The starting design is an antibody Fv that sits against a glutaredoxin domain-containing protein from Cafeteria roenbergensis, using loops from both its heavy chain (HC) and light chain (LC). Every structure and outcome here comes from computation rather than measurement.

Target sequence: MPRLLTVSAASRAEDDSHDDFKPVSKVDTSNVSETISKIVTENPIVLFMKGTPQQPMCGFSNRVVMIMNMHGLPYHAVNVLADPAIREGIKAFSDWPTIPQLYVKGEFVGGCDIVSDMHEDGSLADTLKAAE

Starting design: VH: QVQLQQSDAELVKPGASVKISCKASGYTSIEDVMHWVKQKPEQGLEWIGYIDIDEGDTKYNEKFKGKATLTADKSSSTAYMQLNSLTSEDSAVYFCKMIYRGYWGQGTTLTVSS VL: DIVMTQSQKFMSTSLGNRVSVTCKASQNVNKFLAWFQQKPGQSPKTLIYSATKRNSGVPDRFTGSGSGTDFTLTINNVQSEDLAEYFCQQYRRMRLTFGGGTKLEIK

Numbering is sequential along each chain. Binder residues carry HC or LC, and unprefixed residues belong to the target.

HC Val33, HC Tyr50 and LC Met94 gather around target loop residue Pro97, while LC Phe32 rests against Trp96, Phe108 and Ile114. Around these nonpolar contacts, HC Glu55 forms salt bridges with Lys50, Arg87 and Lys91, HC Arg101 with Asp117, and LC Lys53 with Asp121. Each candidate is built on the best design so far, the incumbent, and compared with it.

## Candidate 1

The predicted binding call for HC Glu31→Asp with LC Phe32→Tyr is a loss. The shorter acid pairs with Lys50 but gives up packing and a backbone hydrogen bond with Thr98. The tyrosine keeps the ring contacts and adds a hydrogen bond to the Val109 backbone. Losing Thr98 may outweigh both additions, though neither change is tested alone.

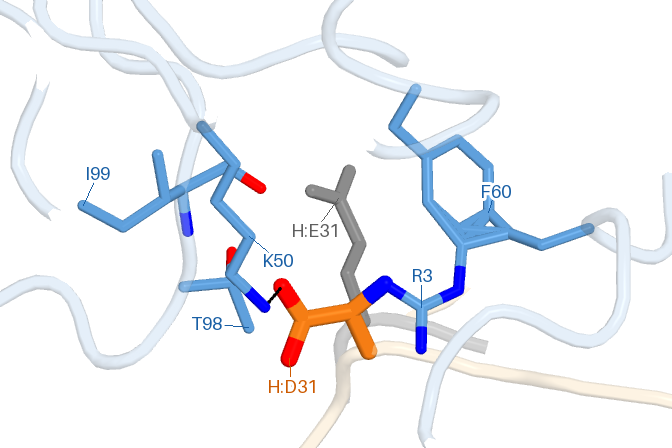
HC Glu31→Asp near Lys50, Phe60 and Thr98, with the old binder overlaid on the new pose, the old side chain gray, the new orange and target residues blue. Only one of the repeated predictions is pictured each time, with dashes for its possible hydrogen bonds; the text counts only contacts that most of the models share.

## Candidate 2

With HC Ser29→Arg and HC Tyr50→Trp, the binder is predicted to rank alongside the incumbent. HC position 29 still only grazes Phe60, and tryptophan lies against Pro97 as tyrosine does. The added bulk finds nothing new, and neither change is kept.

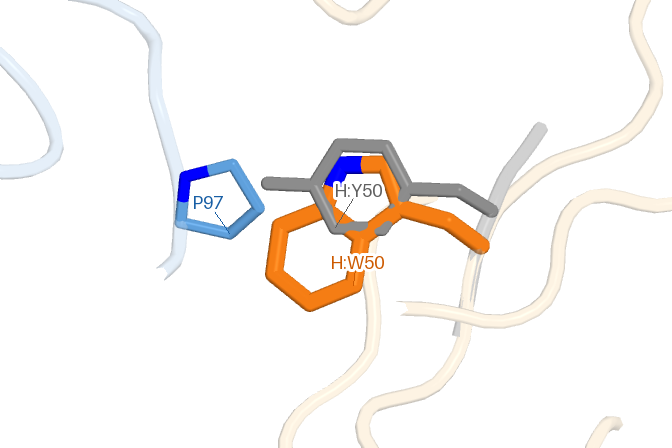
HC Tyr50→Trp beside Pro97.

## Candidate 3

The modelled affinity with HC Ile30→Met and LC Lys53→Met trails the incumbent's. HC position 30 loses a faint touch on Phe60, and LC position 53 trades its Asp121 salt bridge for packing against Asp117. Methionine cannot balance an acid's charge, which may explain the decline despite a new bridge from HC Asp52 to Lys91.

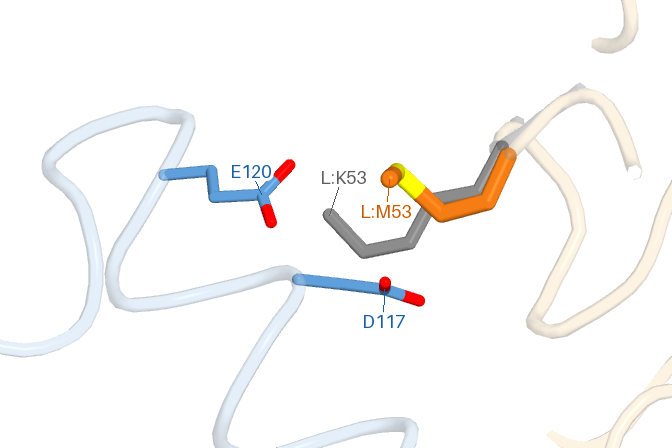
LC Lys53→Met near Asp117 and Glu120, with the old binder overlaid on the new pose.

## Candidate 4

HC Tyr100→Lys is classed as roughly neutral for predicted affinity. Lysine leans on Asp113 as the ring does, without forming a salt bridge, so placing opposite charges together does not guarantee a gain. The starting design remains the incumbent.

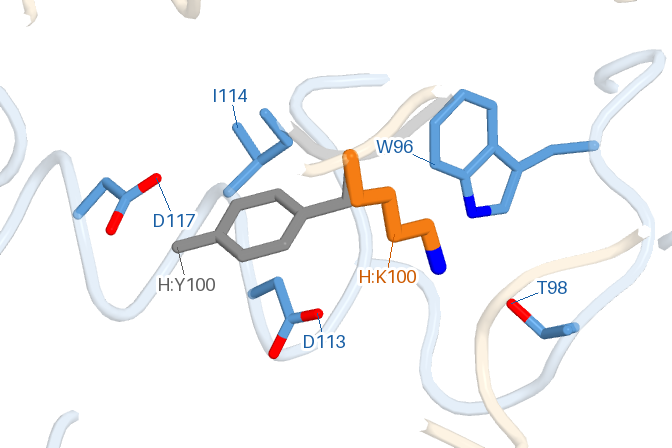
HC Tyr100→Lys near Asp113, Ile114 and Asp117.

## Candidate 5

HC Glu31→Pro is expected to leave the binder better able to bind the target. Proline gives up the Thr98 contacts and only brushes Phe60 and Asp113. The binder shifts: HC Asp54 now reaches Lys50 and Phe60, while HC Val33 leaves Pro97 and HC Asp57 leaves Lys91.

One acid disappears from beside Asp113, but HC Asp32 moves close instead, so the new seating seems a likelier explanation than simple relief of repulsion. This candidate becomes the incumbent.

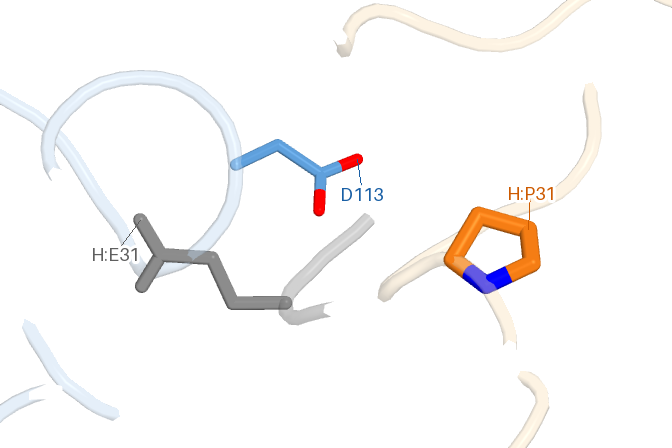
HC Glu31→Pro near Asp113, with the old binder overlaid on the new pose.

## Candidate 6

Relative to the incumbent, HC Thr28→Asp with HC Thr58→Leu makes the computed interaction far weaker. HC Thr28 only skims Arg63, and neither new residue holds a contact. The effect looks indirect: the pose moves, breaking the bridge from HC Asp54 to Lys50 and some packing on Asp113 and Ser116.

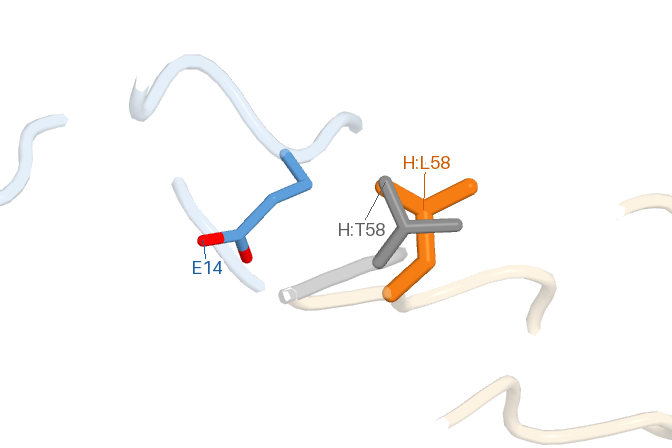
HC Thr58→Leu and Glu14, with the old binder overlaid on the new pose.

## Candidate 7

For HC Ser29→Phe with LC Tyr91→Phe, the predicted call is a large loss of binding. HC Phe29 gains packing against Arg63 and Asp113, and LC position 91 stays on Ile114 without its hydroxyl. These contacts do not explain the drop.

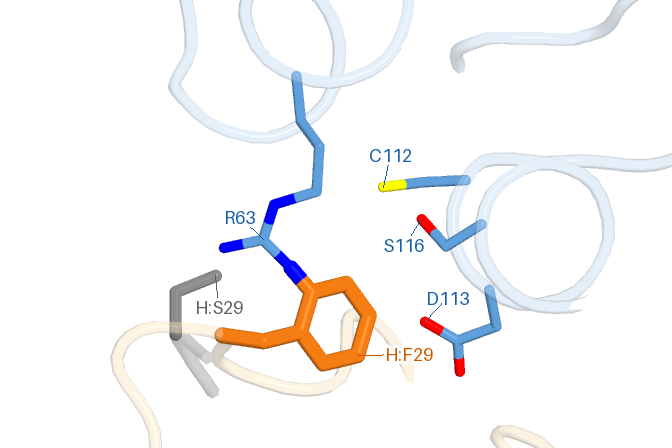
HC Ser29→Phe near Arg63 and Asp113.

## Candidate 8

With HC Tyr100→Leu, the binder is predicted to rank far below the incumbent. In this pose, tyrosine lies along Asp113, Ser116, Asp117 and Glu120, hydrogen bonding to the last. Leucine touches Asp113, Ile114 and Asp117 but cannot make that bond, and HC Asp54 loses Lys50. A long side chain with a polar tip probably suits this acidic surface better.

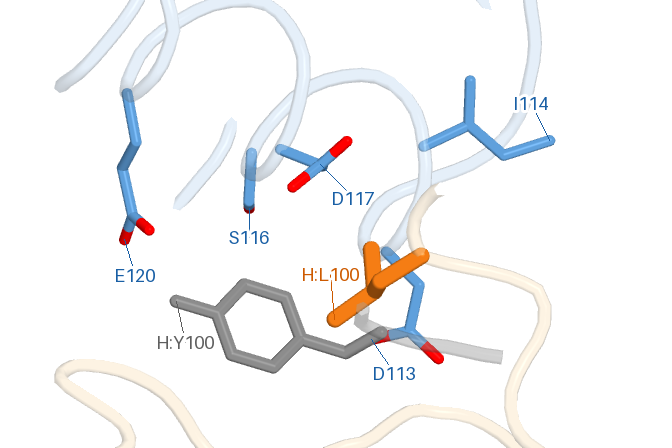
HC Tyr100→Leu near Asp113, Asp117 and Glu120.

## Candidate 9

The computed affinity with HC Pro31→Glu and HC Tyr100→Phe falls short of the incumbent's. Glutamate regains Phe60 and Thr98, while phenylalanine rests on Asp113 and Ile114 with no bond to Glu120. The pose shifts, restoring several starting contacts and removing those of HC Asp54. Either the reseating or the missing hydroxyl could be responsible.

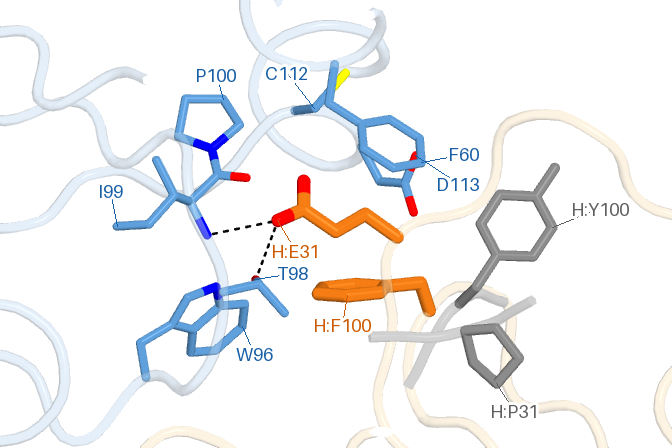
HC Pro31→Glu and HC Tyr100→Phe near Phe60, Thr98 and Asp113, with the old binder overlaid on the new pose.

## Candidate 10

LC Tyr49→Asp is classed as sharply reducing predicted affinity. This framework tyrosine lies against Asp117 and hydrogen bonds to Asp121. The variant cannot be placed reliably on the target, so its contacts are unknown, but repulsion from those acids is a plausible cause.

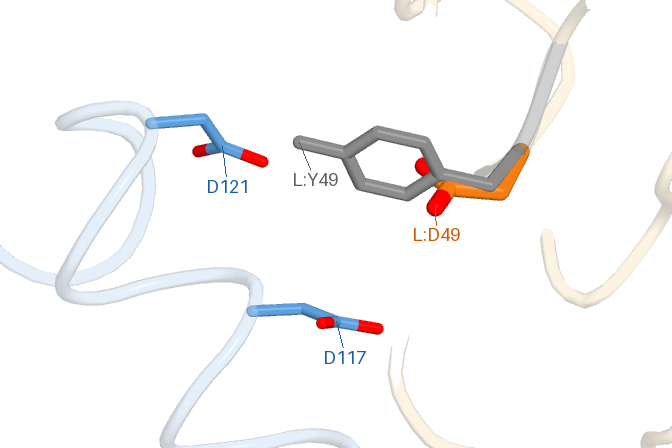
LC Tyr49→Asp near Asp117 and Asp121, with the variant overlaid on the incumbent's pose.

## Candidate 11

HC Tyr50→Trp with LC Tyr49→Phe is expected to leave the binder much less able to bind. Tryptophan keeps the Pro97 contact, but phenylalanine loses the Asp121 hydrogen bond and hardly reaches Asp117. HC Ile99 also leaves Asp113 and Ile114. Since candidate 2 tolerates the tryptophan, albeit in another background, suspicion falls on the lost LC hydroxyl.

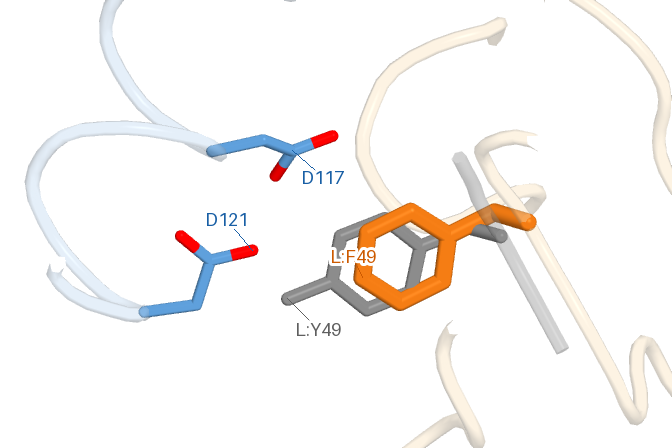
LC Tyr49→Phe beside Asp117 and Asp121.

## Candidate 12

Relative to the incumbent, HC Pro31→Glu with HC Asp32→Leu makes the modelled interaction stronger. Beforehand, HC Asp32 hydrogen bonds to the backbone of Cys112 and Asp113. Leucine holds no lasting contact, and as the pose shifts, HC Glu31 takes over that site, also bonding to Thr98 and packing against Phe60. Backbone NH groups at the start of a helix often welcome a carboxylate, which may offset the nearby charge of Asp113.

This new incumbent differs from the start only by HC Asp32→Leu. Removing the neighbouring acid plausibly frees the glutamate to settle into the site.

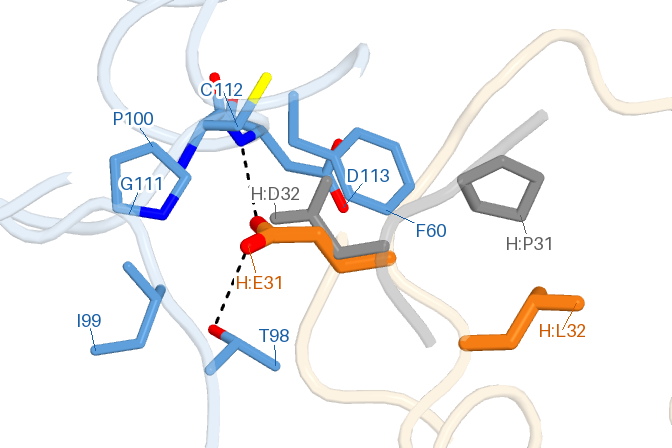
HC Pro31→Glu and HC Asp32→Leu near Phe60, Thr98, Cys112 and Asp113.

## Candidate 13

The predicted binding call for HC Glu55→Asp with HC Asp57→Val is a large loss. The shortened HC residue 55 no longer bridges to Lys50, Arg87 and Lys91, and valine forfeits the other bridge to Lys91. This basic patch appears to need reach as well as negative charge.

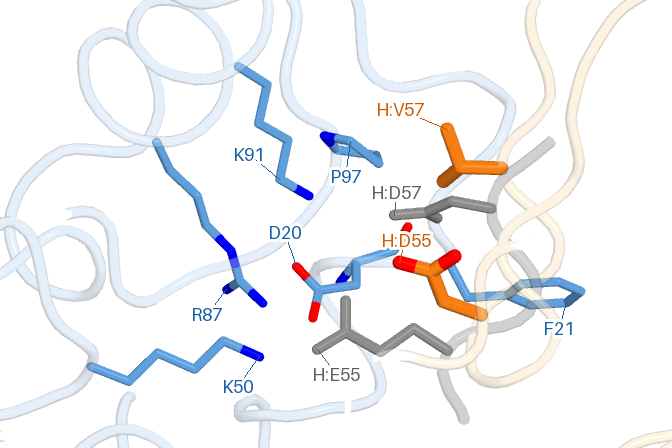
HC Glu55→Asp and HC Asp57→Val near Lys50, Arg87 and Lys91.

## Candidate 14

With LC Met94→His and LC Arg95→Lys, the binder is predicted to rank about level with the incumbent. Histidine adds hydrogen bonding to Asp95 but sheds methionine's packing on Trp96 and Pro97. LC position 95 loses a marginal touch on Asp95, and HC Lys59 loses its bridge there. Gains and losses seem to cancel, and the incumbent stays.

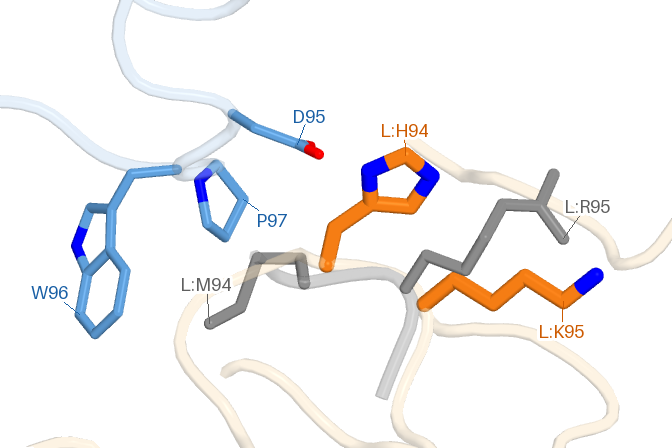
LC Met94→His and LC Arg95→Lys near Asp95, Trp96 and Pro97.

## Candidate 15

The expected affinity with HC Glu31→Tyr and LC Arg93→His lags far behind the incumbent's. Tyrosine merely grazes Cys112 and Asp113, losing the glutamate's hydrogen bonds. Histidine swaps a bond to the Ser94 backbone for one to Asp95, and LC Lys53 loses Asp121. The missing glutamate network is the likeliest cause, though it is not isolated.

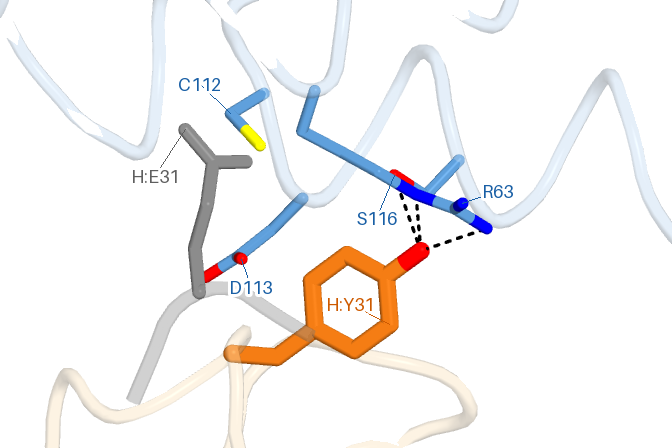
HC Glu31→Tyr near Cys112 and Asp113, with the old binder overlaid on the new pose.

## Candidate 16

HC Tyr50→Arg with HC Lys59→Leu is classed as greatly reducing computed affinity. Arginine still lies against Pro97 but brings charge to a nonpolar contact, and leucine cannot keep the Asp95 salt bridge. HC Glu31 also loses its bond to the Asp113 backbone. Either change could be costly.

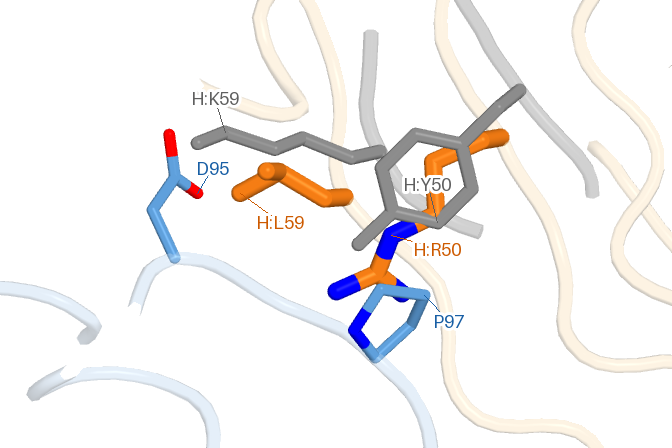
HC Tyr50→Arg and HC Lys59→Leu near Asp95 and Pro97.

## Candidate 17

HC Tyr50→Met with HC Asp54→Trp is predicted to leave the binder better able to bind. Methionine keeps the Pro97 contact, and tryptophan, like the aspartate, only brushes Phe60. LC Phe32 gains packing on Trp96 and LC Met94 on Lys91, while some contacts elsewhere lapse. Flexible methionine may help the interface settle, but neither change can be credited alone. Both are kept.

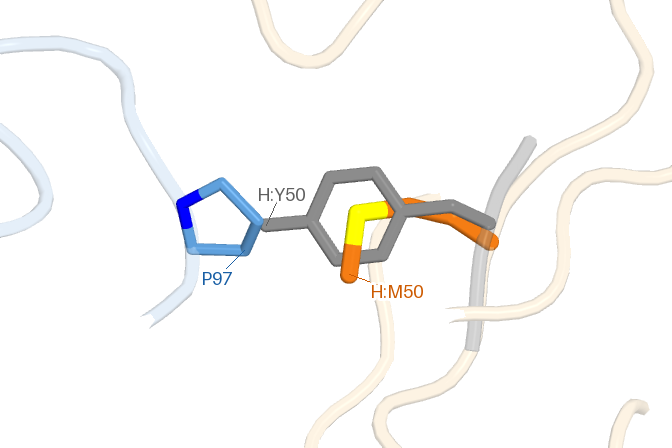
HC Tyr50→Met beside Pro97.

## The resulting design

Candidate 17 is the best overall and is predicted to bind far better than the start, with a confidently modelled interface. It carries HC Asp32→Leu, HC Tyr50→Met and HC Asp54→Trp.

Final design: VH: QVQLQQSDAELVKPGASVKISCKASGYTSIELVMHWVKQKPEQGLEWIGMIDIWEGDTKYNEKFKGKATLTADKSSSTAYMQLNSLTSEDSAVYFCKMIYRGYWGQGTTLTVSS VL: DIVMTQSQKFMSTSLGNRVSVTCKASQNVNKFLAWFQQKPGQSPKTLIYSATKRNSGVPDRFTGSGSGTDFTLTINNVQSEDLAEYFCQQYRRMRLTFGGGTKLEIK

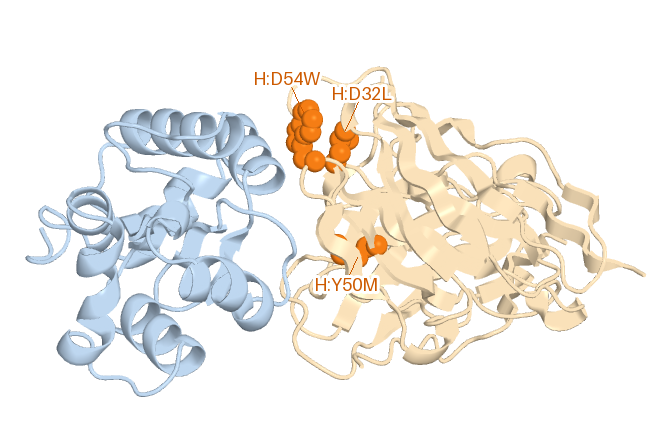
The whole final complex, with the target pale blue, the binder pale orange and side chains that differ from the start as orange spheres.

## What this target wants

The predictions favor glutamate at HC 31, bonded to Thr98 and the Cys112 and Asp113 backbone, with leucine rather than a second acid at HC 32. They favor uncharged packing around Trp96 and Pro97, supplied by HC Val33, HC Met50, LC Phe32 and LC Met94.

Around that core, they favor complementary charges with enough reach. HC Glu55 and HC Asp57 face the basic patch, while HC Lys59, HC Arg101 and LC Lys53 meet Asp95, Asp117 and Asp121 respectively. Polar-tipped side chains such as tyrosine appear preferable at HC 100 and LC 49, although that evidence comes mainly from the HC Pro31 pose.

The predictions argue against shortening the key glutamates, removing salt bridges or placing an acid at LC 49. Since many changes come in pairs and some move the whole binder, a new contact is best judged together with what is lost elsewhere.